Biochemist: The target is an AMP-binding domain-containing protein from Hyphomicrobium, possibly just one domain: MRKSIGTSAALDIIGDFQDVLRDRLYEFEKCKDASPAAQFKVLHDLSTTAETLGLLELALASERLVYQLRYDPDAPYDSDLSAAVVDAGGRAIHAIEDYLRHASH

The starting nanobody, numbered sequentially, is: QVQLQESGGGLVQAGGSLRLSCVASGRSVSNDYMVWFRQAPGKERKFVAAIRKQATLEAESVKGRFTISRDNAKNTVHLQMNSLKPEDTAVYYCHSETYDGSEEYWGKGTQVTVSS

In silico complex, binder last:
Amino acid sequence: MRKSIGTSAALDIIGDFQDVLRDRLYEFEKCKDASPAAQFKVLHDLSTTAETLGLLELALASERLVYQLRYDPDAPYDSDLSAAVVDAGGRAIHAIEDYLRHASH
Amino acid sequence: QVQLQESGGGLVQAGGSLRLSCVASGRSVSNDYMVWFRQAPGKERKFVAAIRKQATLEAESVKGRFTISRDNAKNTVHLQMNSLKPEDTAVYYCHSETYDGSEEYWGKGTQVTVSS
Repeated sequence: MRKSIGTSAALDIIGDFQDVLRDRLYEFEKCKDASPAAQFKVLHDLSTTAETLGLLELALASERLVYQLRYDPDAPYDSDLSAAVVDAGGRAIHAIEDYLRHASH
Repeated sequence: QVQLQESGGGLVQAGGSLRLSCVASGRSVSNDYMVWFRQAPGKERKFVAAIRKQATLEAESVKGRFTISRDNAKNTVHLQMNSLKPEDTAVYYCHSETYDGSEEYWGKGTQVTVSS
């Protein structure tokens, strides 16, 4: 996440990404009863966002559920994989919050 | 544009091990979804394992016994198959798909036969 931009501008950009991440996680929670295609789109967006932000744990969890939805569609819904996405998402949000608090005094 | 070539299949006794390889040529597949499927006689092709970058998933029926991995320097994906059972007997296919889903490719398959 390190860039050649000013510290104040970097913090604003990181805060905007946190807001996007919260929205993606909310959409994921809301799509549990949606069609597999809709779930895939939400998860692919989440995975792309996590990868772009360098959030490895969240990216890995999201990718695993993408694999199941895309390549093993007859398998039952895997609540453990879904829970891993929610858990990694929460940790990612908290990590960004802590970073922003520490850097913005 | 991408050609996939599987190897490492063969005949093995139950409880044994095999290591399958899938070598890609034509371009780097380091950013692609790389997937193993298998097809037993008279059955549908079924998911075995997938990898992209560091994320892996193995099907429940092979979890703990099979491990997918990749070697980007050799443009190769591997399937380590341990504790083989007769129900693992199938043709194993390597599949690649670009991250945006615009291209996909299949290998010709490699036969794995597990005798009881």

Structural biologist: Every structure and effect here comes from computational prediction, not measurement.

Biochemist: Tell me plainly whether Y33L in CDR1 helps or harms predicted binding.

Structural biologist: It harms it greatly. Y33 rests against target V66, Y67 and Y71, and with leucine the complex cannot be reliably modelled. Hydrophobicity alone seems a poor substitute for the broad ring.

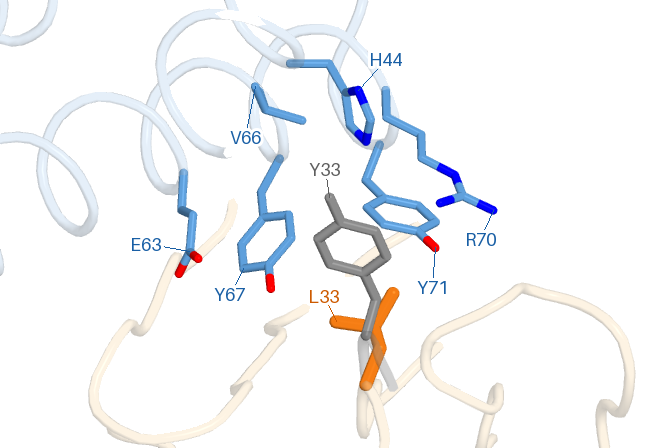
Y33L near target V66, Y67 and Y71, with the old side chain gray, the new orange and target residues blue. Only one of the repeated predictions is pictured each time, with dashes for its possible hydrogen bonds; the text follows the consensus of the predictions, so the two can differ.

Biochemist: Briefly: A50G in CDR2 and predicted binding?

Structural biologist: Badly impaired. The alanine methyl meets target Y67, and glycine yields no dependable complex, perhaps by leaving a gap or loosening the backbone.

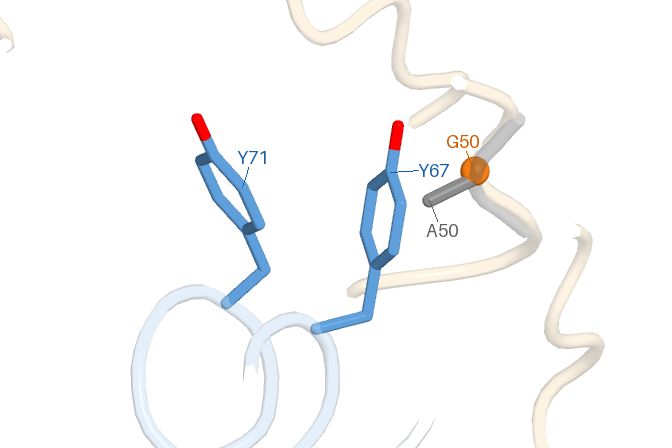
A50G beside target Y67 and Y71.

Biochemist: I need at least the baseline's predicted binding. Does Y33S with A55I and E97W clear that bar?

Structural biologist: No, it falls far short, with no trustworthy placement. It removes the Y33 ring, enlarges A55 against target L60, E63 and Y67, and sacrifices CDR3 E97's salt bridge to target R70. Any could be responsible.

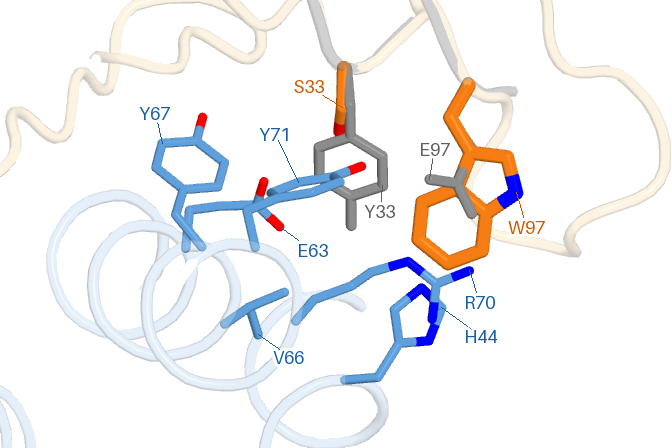
E97W and Y33S overlaid on the baseline pose, near target Y67, R70 and Y71.

Biochemist: Does combining K53R, Q54L and G101A strengthen predicted binding?

Structural biologist: Yes, and this becomes the baseline. In CDR2, R53 keeps lysine's salt bridge to target E51, while L54, like glutamine, only grazes target L56 and L60, now also E63. CDR3 position 101 still just brushes target R70. These contacts don't explain the gain.

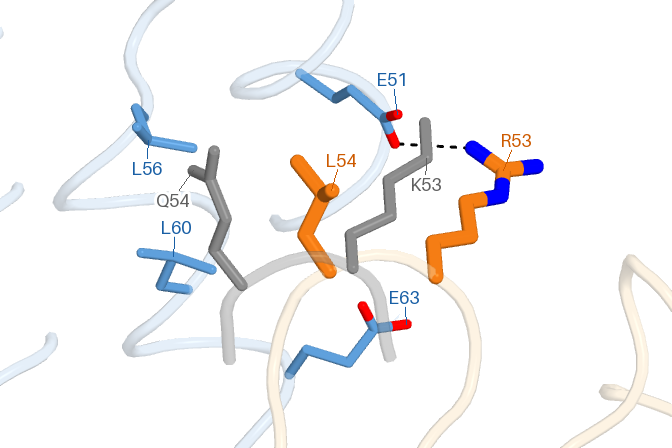
K53R and Q54L near target E51, L56, L60 and E63.

Biochemist: For predicted binding, is R52Y an improvement or a regression?

Structural biologist: A large regression. R52 in CDR2 lies against target Y67 and forms a salt bridge with target E63. Tyrosine gives no credible complex, plausibly because it lacks arginine's charge and flexibility.

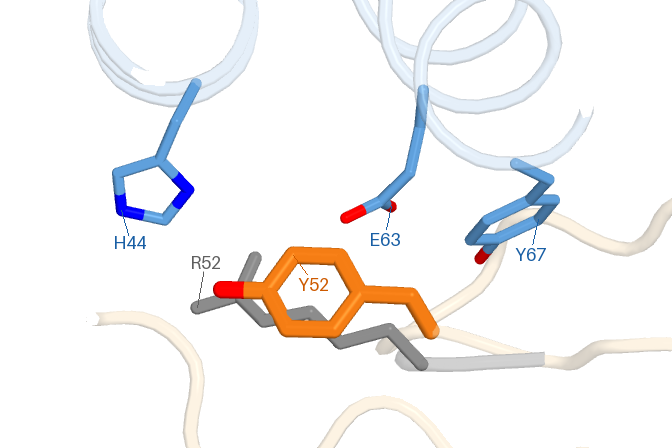
R52Y overlaid on the baseline pose, near target E63 and Y67.

Biochemist: Does V35Y help or harm in the predictions?

Structural biologist: It harms severely. V35 in CDR1 sits against target Y71, and the variant finds no reliable fit. A second large ring probably crowds the space Y71 occupies.

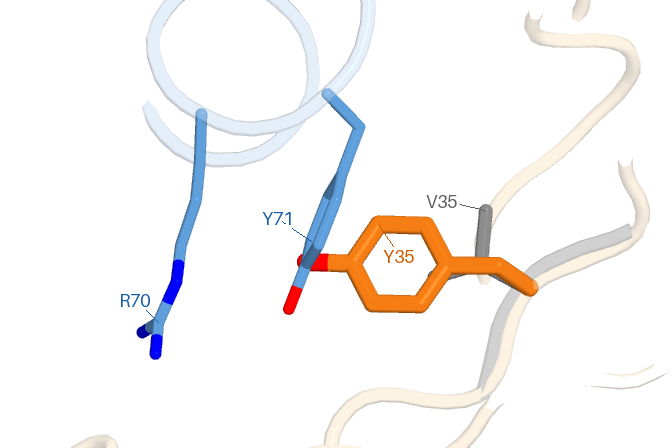
V35Y overlaid on the baseline pose, near target R70 and Y71.

Biochemist: Y33D with L54E, and predicted binding?

Structural biologist: Greatly impaired, with no convincing arrangement. Aspartate replaces a ring touching target F40, V66, Y67 and Y71, while glutamate arrives near acidic target E63. Burying charge and repelling E63 are both plausible costs.

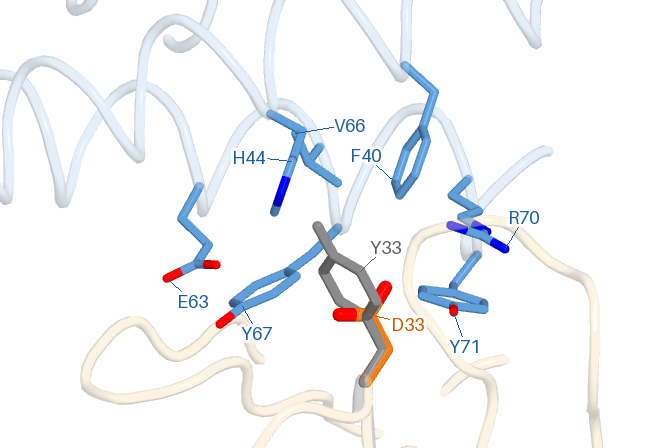
Y33D overlaid on the baseline pose, near target F40, V66, Y67 and Y71.

Biochemist: Is Y99M in CDR3 predicted to be at least as good as the baseline?

Structural biologist: Yes, it roughly matches it, though we keep tyrosine. Y99 touches target F40 and H44; methionine retains only H44, suggesting the ring is dispensable here.

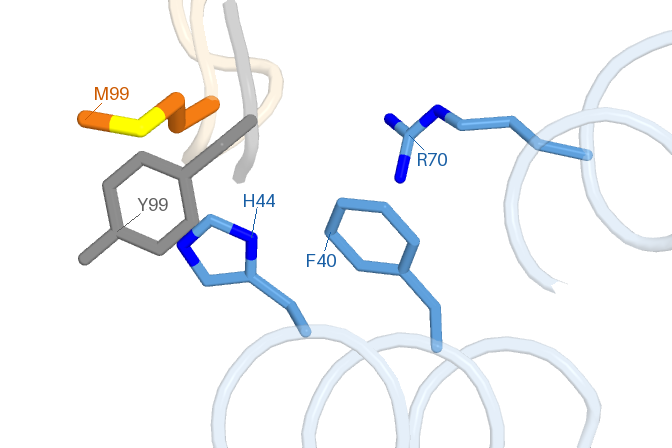
Y99M near target F40 and H44.

Biochemist: Does A59K in CDR2 strengthen predicted binding?

Structural biologist: Yes, and it joins the baseline. Alanine has no consistent target contact, whereas lysine reaches D72 on a target loop and forms a salt bridge, the likely benefit. Binder L57 also picks up target L81.

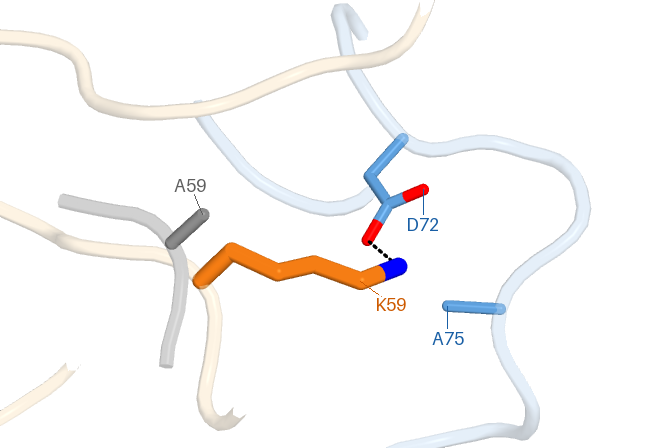
A59K near target D72 and A75.

Biochemist: Is T98Y with E104A, both in CDR3, a predicted improvement or regression?

Structural biologist: An improvement, and both carry forward. Neither original residue touches the target steadily, and afterwards Y98 merely skims target F40. The effect may be indirect: binder Y33 gains contact with F40 and a hydrogen bond to target H44, although R52 loses a salt bridge to target E51.

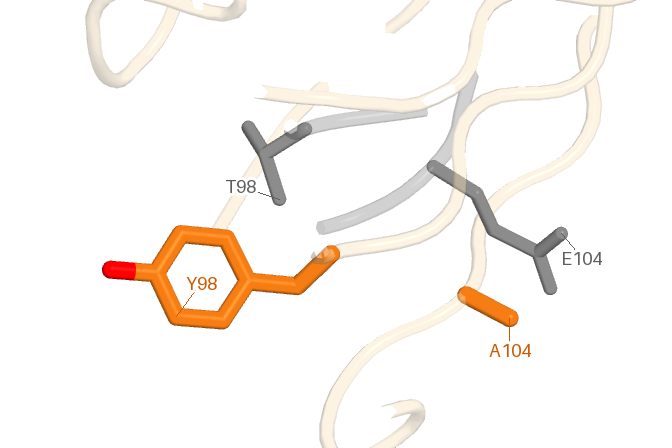
T98Y and E104A, with no target residue close enough to draw.

Biochemist: Plainly, does A50V with I51L in CDR2 help or harm predicted binding?

Structural biologist: It harms it considerably. Position 51 stays marginal to target Y67, but valine at 50 touches target Y71 as well as Y67. Binder framework F37 loses Y71, and framework K46 its salt bridge to target D74. Extra bulk may displace the target, though neither replacement is isolated.

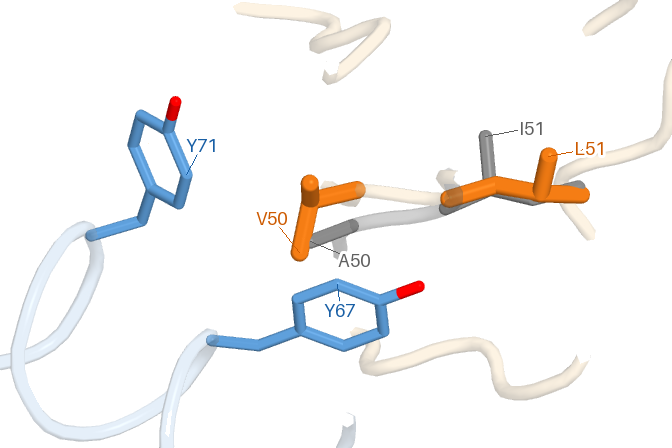
A50V and I51L near target Y67 and Y71.

Biochemist: Briefly: Y33D alone and predicted binding?

Structural biologist: Severely impaired; no reliable complex emerges. Y33 now spans target F40, H44, V66, Y67 and Y71. A short, charged side chain presumably cannot fill this largely aromatic patch, and it does the damage without L54E.

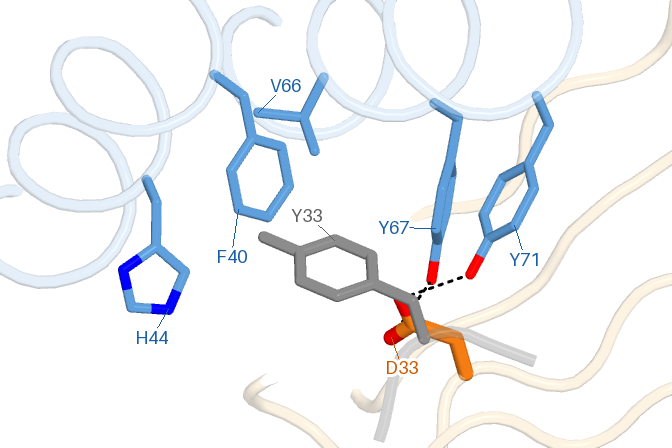
Y33D among target F40, H44, V66, Y67 and Y71.

Biochemist: Does Y33N with L54I reach the baseline in the predictions?

Structural biologist: No, it falls well below. Asparagine hydrogen-bonds to target Y71 but gives up the rest of tyrosine's patch. Position 54 shifts from target E51 toward L56 and L60, and CDR2 loses backbone hydrogen bonds to target E63. Either change could contribute.

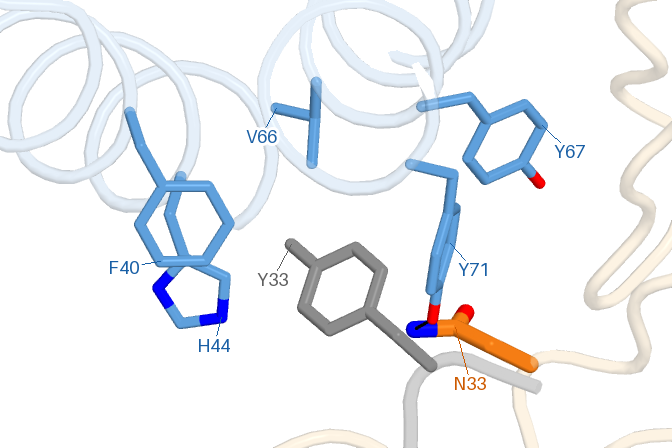
Y33N near target F40, H44, V66, Y67 and Y71.

Biochemist: Does R52L with Y99D strengthen predicted binding?

Structural biologist: No, it gets much weaker. Leucine still touches target E63 and Y67 but lacks arginine's backbone hydrogen bond to Y67. D99 lets go of target H44, and binder Y33 loses both H44 and F40. I can't divide the blame.

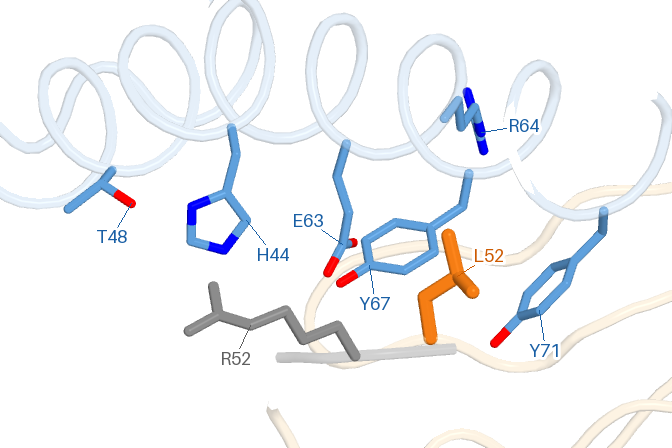
R52L near target E63 and Y67.

Biochemist: Is L57Y with A101V a predicted improvement or regression?

Structural biologist: A regression. In CDR2, Y57 gains hydrogen bonds to target Q68 and D72 but loses leucine's contact with target L81; position 101 remains peripheral. Binder F37 loses target Y71 and K46 loses target D74, so the new bonds may come at the expense of the overall fit.

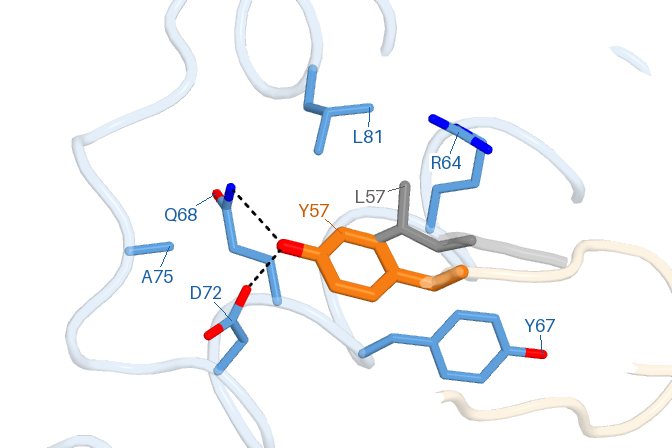
L57Y near target Y67, Q68, D72 and L81.

Biochemist: Does I51L with H95V help or harm predicted binding?

Structural biologist: Neither, really, so the baseline stays. Either side chain at 51 only brushes target Y67, and CDR3 position 95 loses a faint contact with target Y71. This tolerance points toward A50V as the earlier pair's problem, without proving it.

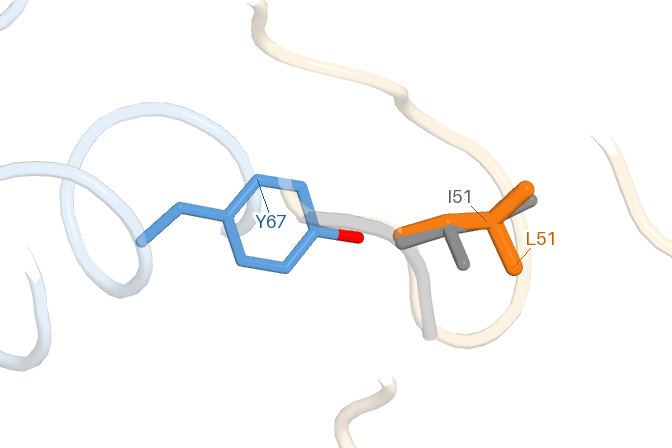
I51L beside target Y67.

Biochemist: R53P, K59A and A101G together, and predicted binding?

Structural biologist: Sharply impaired, with no dependable placement. R53's salt bridge to target E51 and K59's to target D72 are both removed, and proline may distort CDR2. Earlier baselines tolerate A59 and G101, making proline the main suspect.

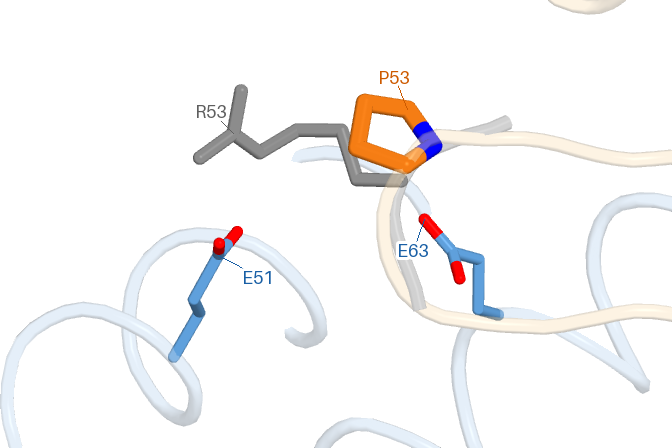
R53P overlaid on the baseline pose, near target E51 and E63.

Biochemist: Does E97W alone at least match the baseline's predicted binding?

Structural biologist: No, it falls far short. E97 pairs with target R70 and hydrogen-bonds to target Y71. Tryptophan gives no trustworthy complex, probably because it trades the complementary charge for bulk.

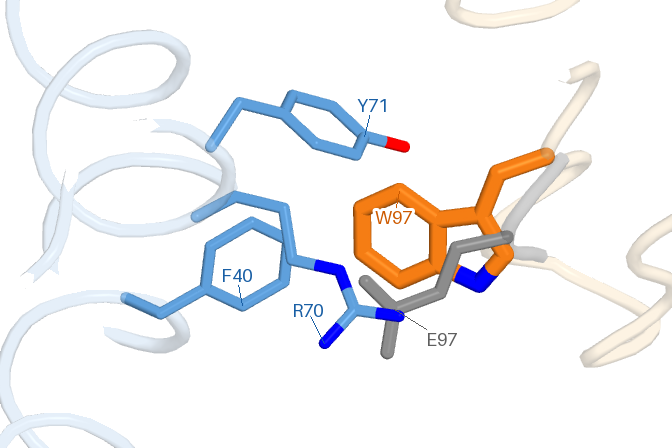
E97W near target F40, R70 and Y71.

Biochemist: Which design comes out best?

Structural biologist: The one carrying K53R, Q54L, A59K, T98Y, G101A and E104A, with a confidently modelled interface and far better predicted binding than the start: QVQLQESGGGLVQAGGSLRLSCVASGRSVSNDYMVWFRQAPGKERKFVAAIRRLATLEKESVKGRFTISRDNAKNTVHLQMNSLKPEDTAVYYCHSEYYDASEAYWGKGTQVTVSS

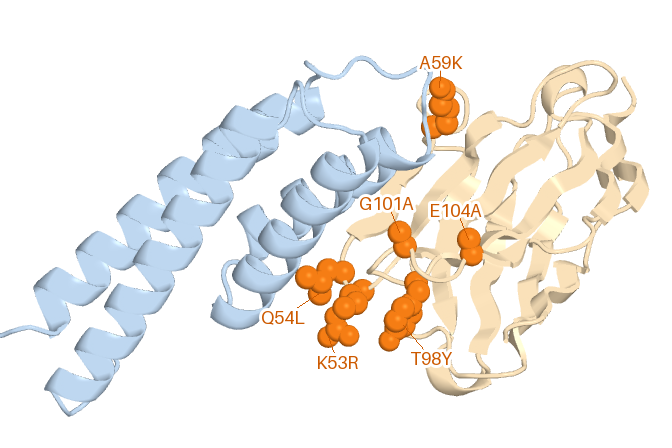
The final complex, target pale blue and binder pale orange, with side chains that differ from the start as orange spheres.

Biochemist: What does this target want from a binder?

Structural biologist: The predictions favor a close fit around its helical Y67 and Y71. On the binder, that means tyrosine at 33, small side chains at 35 and 50, framework F37 and F47 against Y71, and leucine at 57. Around this core they favor complementary charges: binder R53 with target E51, K59 with D72, K46 with D74, and E97 with R70. R52 belongs beside target E63 and Y67, where the CDR2 backbone also makes hydrogen bonds.

Binder positions 51, 95 and 99 appear to allow some variation. The predictions argue against shrinking Y33, replacing R52, adding a ring at 35 or 97, and putting glycine at 50; less certainly, they also disfavor valine at 50 and proline at 53.